Engineer: A lone phenylalanine sits in a loop beside the C-terminal helix of our target, riboflavin synthase from Gammaproteobacteria. The binder is an 83-residue helical miniprotein.

Target sequence: MFTGIVQGTAEAVSILEKKDFRTHTIRMPEDQLSGLEPGASVAHNGCCLTVVSMEDDLVSFDLMQETLRITNLGELVTGDRVNFERAAKFGDEIGGHQMSGHIICTAEVTRVIDSENNRQVWFRMPSDLMKYVFTKGYIGIDGISLTIGDVDNDEFNVNLIPETLTRTNMSARQQGDRVNIEIDPQTQAIVDTVERVLNNRNK

Starting binder: GEEEIEEIVEEFPESAKEPVREILEAALGPPEDDDHERALDGARKLYRESQLAALKLRYKLVKEFGVDDEPPEAIEERIKAYQ

Modelled complex:
Amino acid sequence: MFTGIVQGTAEAVSILEKKDFRTHTIRMPEDQLSGLEPGASVAHNGCCLTVVSMEDDLVSFDLMQETLRITNLGELVTGDRVNFERAAKFGDEIGGHQMSGHIICTAEVTRVIDSENNRQVWFRMPSDLMKYVFTKGYIGIDGISLTIGDVDNDEFNVNLIPETLTRTNMSARQQGDRVNIEIDPQTQAIVDTVERVLNNRNK
Amino acid sequence: GEEEIEEIVEEFPESAKEPVREILEAALGPPEDDDHERALDGARKLYRESQLAALKLRYKLVKEFGVDDEPPEAIEERIKAYQ
């Protein structure tokens, strides 16, 4: 499982096209390699991927065509940086909120408003997913656990403090960029349960 | 009925009572045109006020009112983890 506390960014050093999938190789920071093995899970911009091979600090992952289509990883090119988080183990630090590493969609950055100690970023989401988006709720954006700020129709914002901007690729996001979205599983659970109750009444 | 809804609402912290009531009235009360919107607004408010309260309401809807969802044992384990 993931917490949405991004451990850093990693550069994409190789992207190999293969039939019906890609292999992405990223360079992970040396201090994040301890105990990492093939078969381990690592989130890339919040998308859970499995280590297929390693050579020193170069770690490779296979991405299926569905993953490339649904996430912003299909737009990745050599030189881009991804947020990464190694899957949590028993006894690991507790932070953020509980995240699965399953991306439901991408959202478009529609507006960036910078100030002295804050970056406010606005996103547009598919309208049918906005039922899960509300002020002070949680949301995963490129694997970052964030609290939702203002909500306006099919848009919402988050406010990014300097620590988040330093540790993640959100400092580089501009209007028109696409980010991976994970809906908070607990929000999804209560909203979906309530809708199911209402549907059952018609019987 | 109304008495049953209020008995359930009483089990919740004060800050959660109104959103719980909104959800239960929409779900268990007489059908009204805006029930879906009211219930979703209630669910959002409830989660924002207390994740634990949202879990407890899910448990009750699954266990006691027969809502088809994940097994109630799984929800109960999550509730215990909060306490």

Analyst: Every structure here is computed, and every statement about binding rests on a prediction, with nothing measured. Each variant is compared with the parent sequence, the best design up to that point.

Engineer: The starting binder has no reliable pose, so its contacts are unknown. Would phenylalanine in place of Arg48, in its third helix, strengthen its grip?

Analyst: No, the predicted grip weakens. The variant has no reliable pose either, so contacts cannot say why.

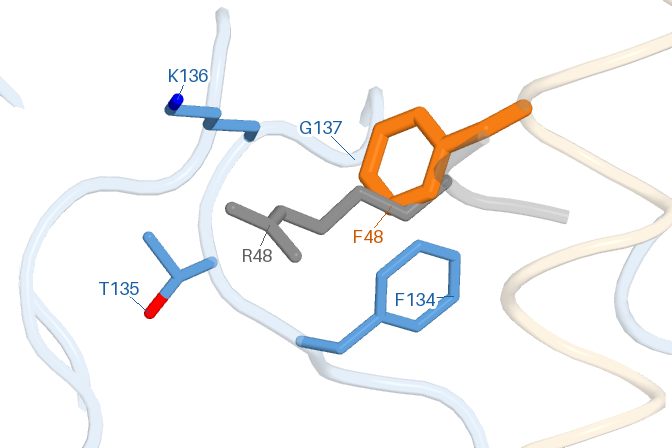
Phenylalanine in place of Arg48 near target Phe134 to Gly137, with the old side chain gray, the new one orange and target residues blue. Dashes in these pictures mark polar contacts in a single prediction; the discussion ignores those that don't recur across predictions.

Engineer: Does binding get worse or better with phenylalanine in place of Arg58, in the fourth helix?

Analyst: Most likely neither. The model still cannot place the binder with confidence, and the parent stays.

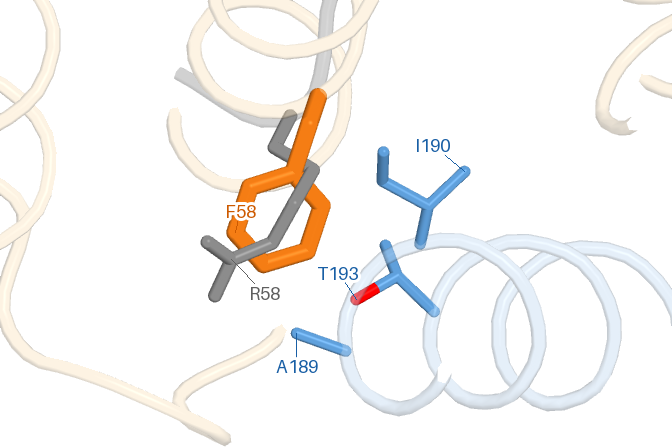
Phenylalanine in place of Arg58, with target Ala189, Ile190 and Thr193.

Engineer: Would leucine in place of Ala27, in the second helix, disrupt binding?

Analyst: No, it enhances predicted binding, and this becomes the parent sequence. A credible pose appears, with Leu27 against target Val197 and Leu198. The longer side chain probably reaches a hydrophobic patch on the target's helix that alanine cannot.

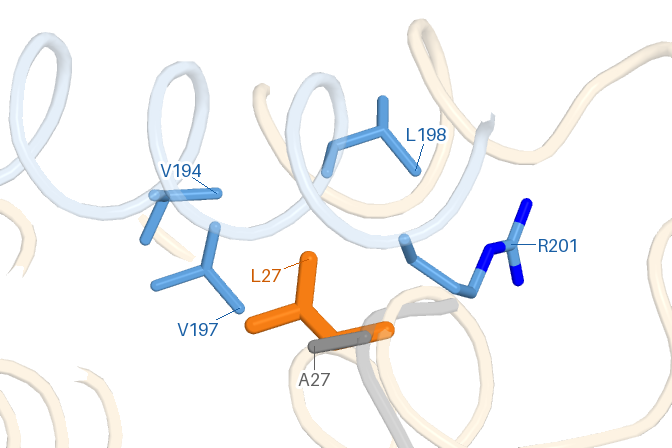
Leucine in place of Ala27, with target Val194, Val197, Leu198 and Arg201.

Engineer: Ala43, in the third helix, grazes target Ile190 and Val194. With glycine in its place, does the binder hold on any differently?

Analyst: Yes, it is predicted to lose hold badly, with no dependable pose. Glycine removes a nonpolar methyl group and tends to loosen helices; either could be responsible.

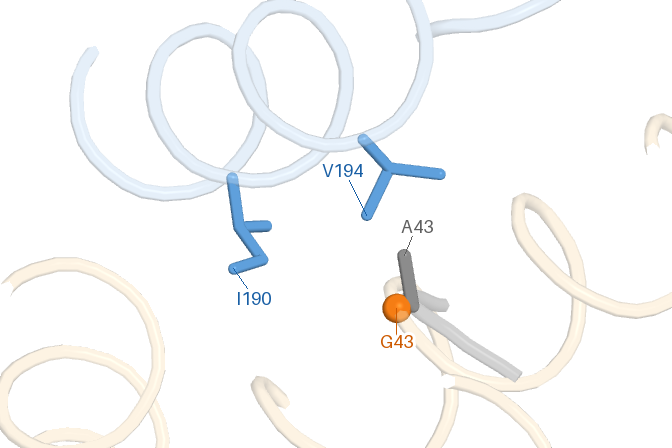
Glycine in place of Ala43, with target Ile190 and Val194.

Engineer: Ala54, in the fourth helix, lightly touches target Ile190. Would valine in its place strengthen the grip?

Analyst: No, the modelled grip is far weaker and the pose becomes uncertain. There may be too little room for a branched side chain.

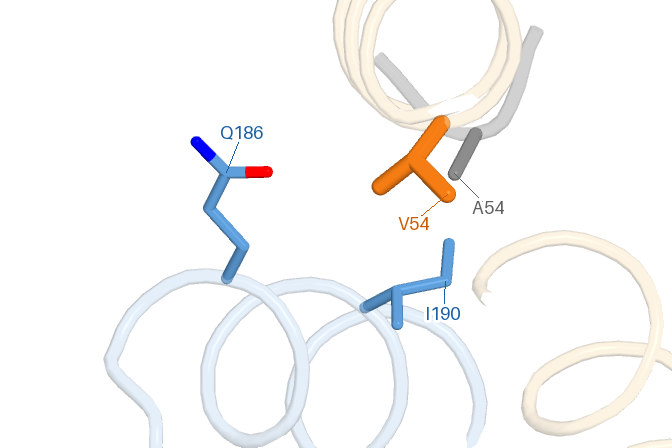
Valine in place of Ala54, with target Gln186 and Ile190.

Engineer: Pro31, in a loop, brushes target Arg201. Is binding worse or better with leucine in its place?

Analyst: Much worse, most likely, and no trustworthy pose remains. Leucine may alter the loop's shape, but that slight original contact hardly explains such a drop.

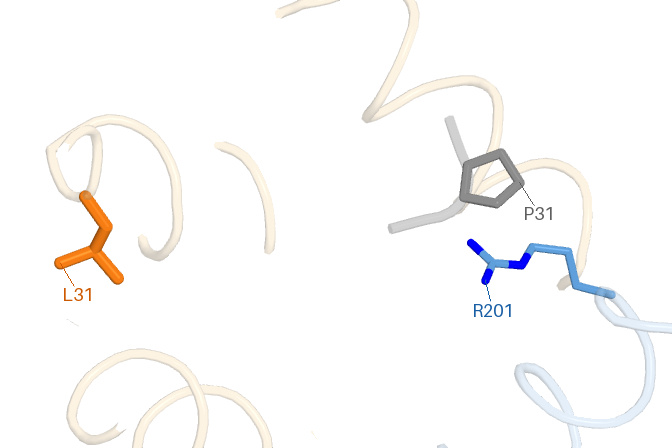
Leucine in place of Pro31, overlaid on the parent's pose beside target Arg201.

Engineer: Take tyrosine in place of Pro31 together with leucine in place of Arg58. That arginine lies against target Ala189, Ile190 and Thr193, and hydrogen-bonds to the threonine. Would the pair disrupt binding?

Analyst: Yes, predicted binding suffers. Tyr31 still brushes Arg201, while Leu58 keeps Ile190 and Thr193 but loses Ala189 and the hydrogen bond. Binder Ala54 settles onto target Ile190, and binder Ile23 leaves target Val194. The missing bond may matter in this pose, but neither substitution is isolated.

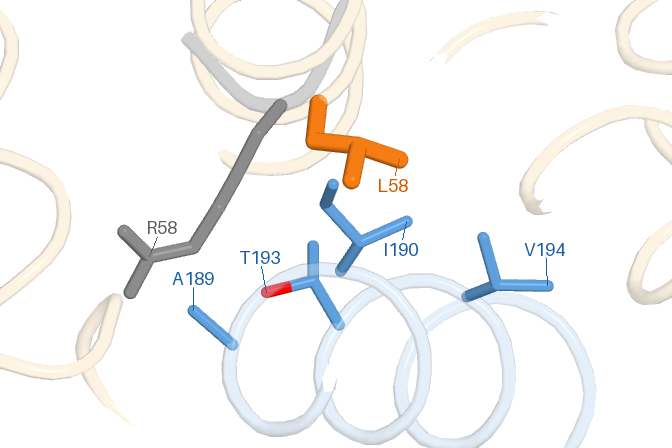
Leucine in place of Arg58, with target Ala189, Ile190, Thr193 and Val194.

Engineer: Arg48 in this parent hydrogen-bonds to the backbone of target Thr135. With glutamate in its place, does the binder hold on differently?

Analyst: Yes, it is predicted to hold on better, so Glu48 is carried forward. It only skims target Thr135 and Lys136. Binder Ile23 loses its packing on target Val194, and binder Arg44 and Gln51 lose hydrogen bonds to target Lys131 and Gln186. Contacts therefore don't explain the gain, though a negative charge may suit the nearby Lys136.

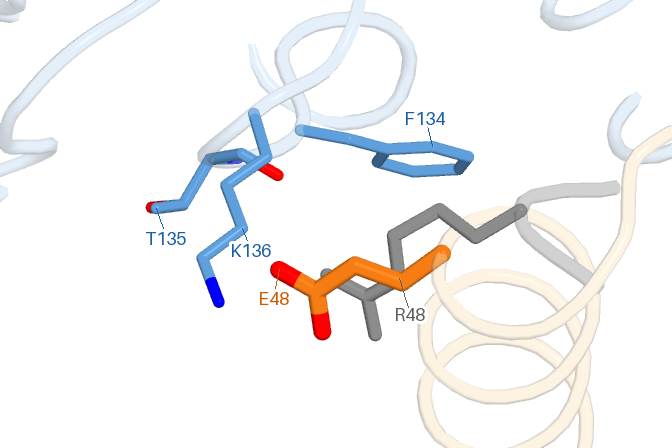
Glutamate in place of Arg48, with target Phe134, Thr135 and Lys136.

Engineer: Leu27 rests on target Val197 and Leu198, and its backbone hydrogen-bonds to Arg201. Would tryptophan in its place strengthen the grip?

Analyst: No, the predicted grip weakens sharply and the pose is no longer dependable. The patch seems to favor an intermediate size, with alanine too short and tryptophan too bulky.

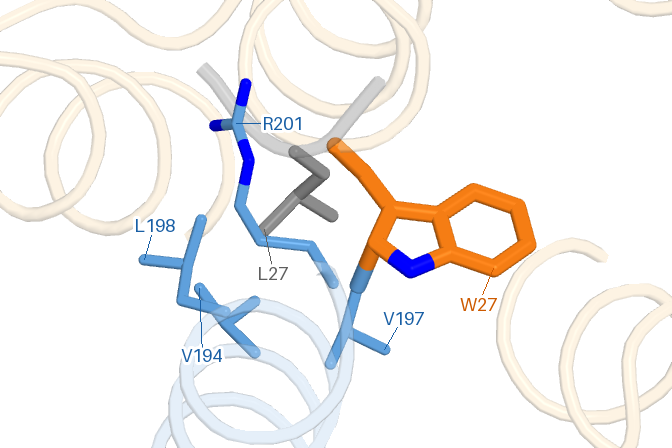
Tryptophan in place of Leu27, with target Val194, Val197, Leu198 and Arg201.

Engineer: Pro31 now lies against target Arg201. Is binding worse or better with valine in its place?

Analyst: Most likely neither, so proline stays. Val31 makes no lasting target contact, suggesting that this packing is dispensable. Why valine is tolerated when leucine was not, in an earlier parent, remains unclear.

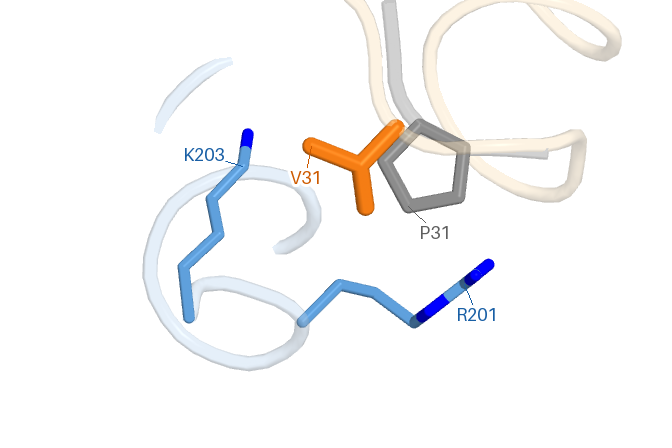
Valine in place of Pro31, with target Arg201 and Lys203.

Engineer: In the fourth helix, Gln51 grazes target Tyr138 and Gln186, and Leu61 sits on target Thr193. Would asparagine in place of Gln51, with methionine in place of Leu61, disrupt binding?

Analyst: Yes, severely, in the prediction. Asn51 grazes only Tyr138, Met61 adds Val194 to its Thr193 contact, and binder Leu40 gains packing on target Val191. These contacts don't account for the loss, and neither substitution can be blamed alone.

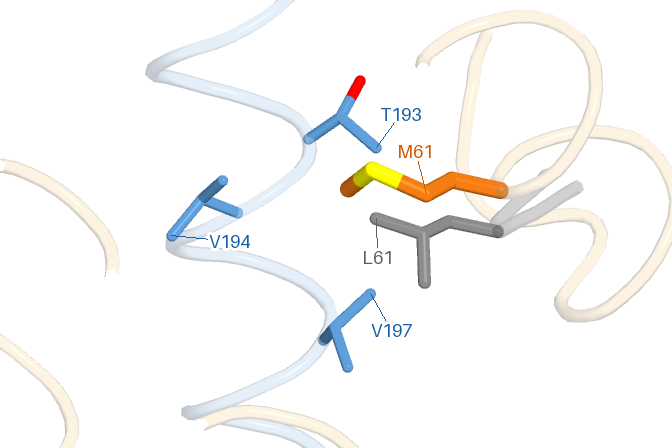
Methionine in place of Leu61, with target Thr193, Val194 and Val197.

Engineer: Glu32, in a loop, has no persistent target contact. With aspartate in its place, does the binder hold on differently?

Analyst: Not really; the prediction is much as before, and the parent stays. Asp32 keeps the charge and also stays clear of the target, which probably explains it.

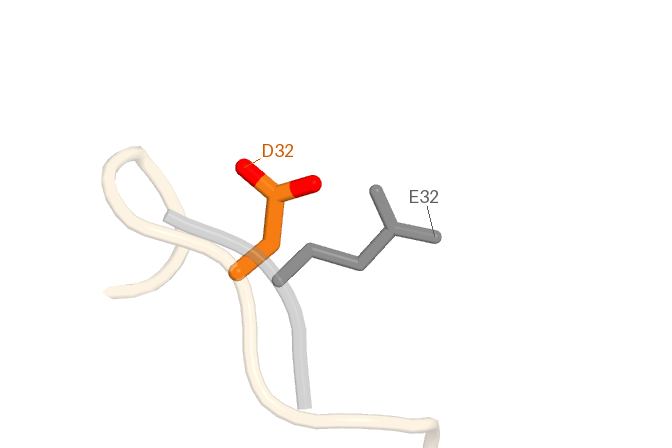
Aspartate in place of Glu32, with no target residue close enough to draw.

Engineer: In the third helix, Asp35 forms a salt bridge with target Arg201, and Arg44 leans on target Phe134. Would glutamate in place of Asp35, plus phenylalanine in place of Arg44, strengthen the grip?

Analyst: No, the computed grip is far weaker, without a reliable pose. The longer acid might misalign the salt bridge, or the rigid ring might crowd Phe134; this variant cannot separate the two.

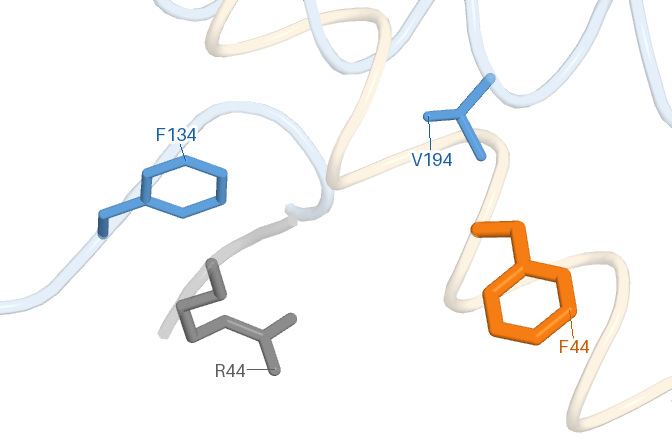
Phenylalanine in place of Arg44, overlaid on the parent's pose beside target Phe134 and Val194.

Engineer: Glu48 skims target Thr135 and Lys136. Is binding worse or better with lysine in its place?

Analyst: Worse, most likely, despite added contacts. Lys48 lies against Lys136, binder Ile23 and Ala43 pack against target Val194 and Val191 respectively, and binder Arg44 regains its bond to target Lys131's backbone. Repulsion from Lys136 is plausible, since glutamate outperforms both arginine and lysine here.

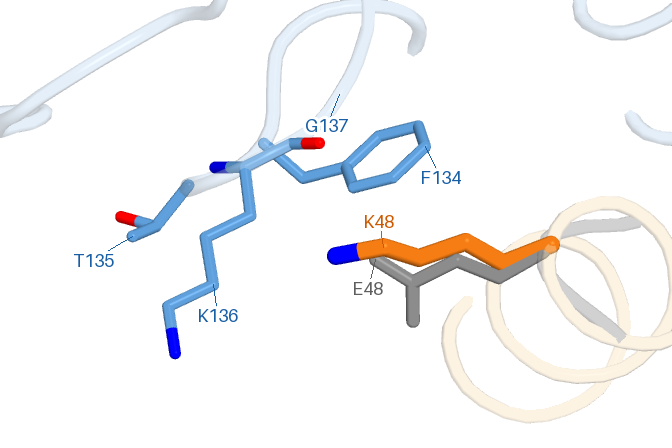
Lysine in place of Glu48, overlaid on the variant's pose beside target Phe134 to Gly137.

Engineer: Leu40, in the third helix, lightly touches target Lys131, Val191, Val194 and Glu195. Would lysine in its place disrupt binding?

Analyst: Yes, predicted binding is badly disrupted, and the pose becomes uncertain. A positive charge probably fits poorly among two valines and a lysine, even with Glu195 nearby.

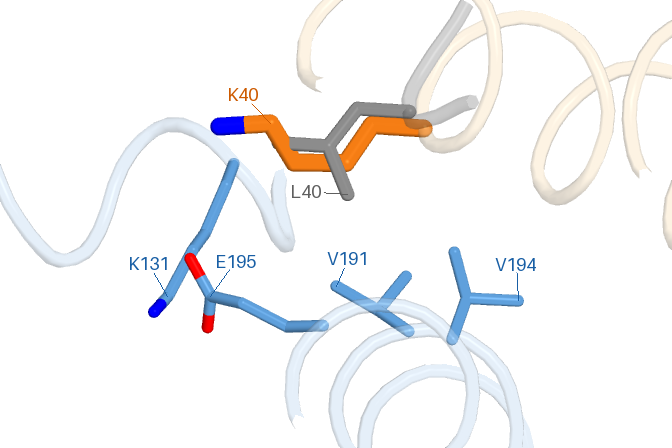
Lysine in place of Leu40, with target Lys131, Val191, Val194 and Glu195.

Engineer: Ala43 now grazes target Phe134 and Ile190, and Tyr82, in the fifth helix, hydrogen-bonds to target Gln186. With valine in place of Ala43 and threonine in place of Tyr82, does the binder hold on differently?

Analyst: Yes, it is expected to hold on better, and both are kept. Val43 nestles against Phe134 and Val194, while Thr82 has no lasting target contact. Binder Arg44 gains a hydrogen bond to target Val133's backbone, and binder Tyr47 shifts from target Gln186 onto Gly137 and Ile190. Fuller hydrophobic packing would fit glycine's poor showing at 43, but the credit belongs to the pair.

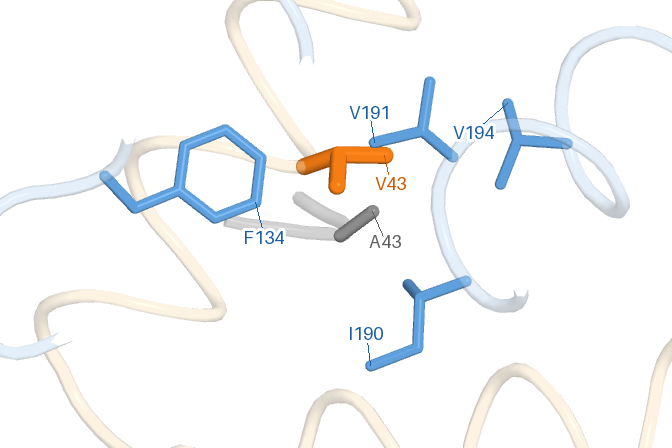
Valine in place of Ala43, with target Phe134, Ile190, Val191 and Val194.

Engineer: Which design comes out best overall?

Analyst: That one, carrying Leu27, Val43, Glu48 and Thr82. Its predicted binding is far better than the starting binder's, and its interface is modelled with confidence.

Final binder: GEEEIEEIVEEFPESAKEPVREILEALLGPPEDDDHERALDGVRKLYEESQLAALKLRYKLVKEFGVDDEPPEAIEERIKATQ

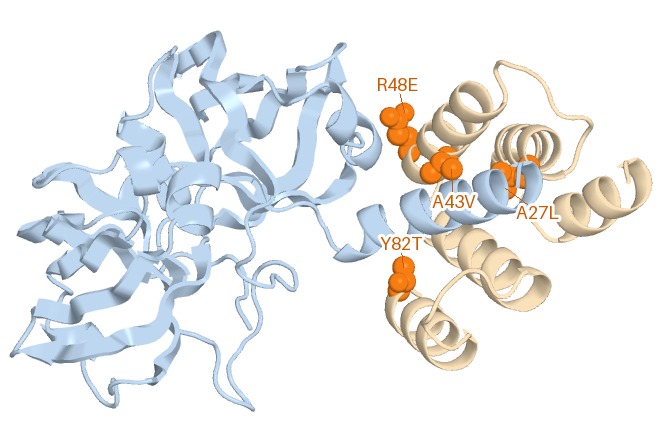
The whole final complex, with the target pale blue, the binder pale orange and side chains that differ from the start as orange spheres.

Engineer: What does this target want from a binder?

Analyst: The predictions favor close-fitting nonpolar side chains over target Phe134, Ile190, Val194, Val197 and Leu198. Binder Leu27, Val43, Tyr47, Ala54, Leu61 and Phe65 cover that surface, with Leu40 alongside.

Polar contacts line the modelled edges: binder Asp35 with target Arg201, Asp68 with Arg196, His36 with Glu195, Arg58 with Thr193, and Arg44 with the backbone of Met130 and Val133. None of these is tested alone in this pose. An acid is favored at binder position 48, near target Lys136.

The predictions argue against tryptophan at binder position 27, leucine at 31, lysine at 40, glycine at 43, valine at 54, and a positive charge or phenylalanine at 48. Size and charge appear to matter more than simply adding contacts.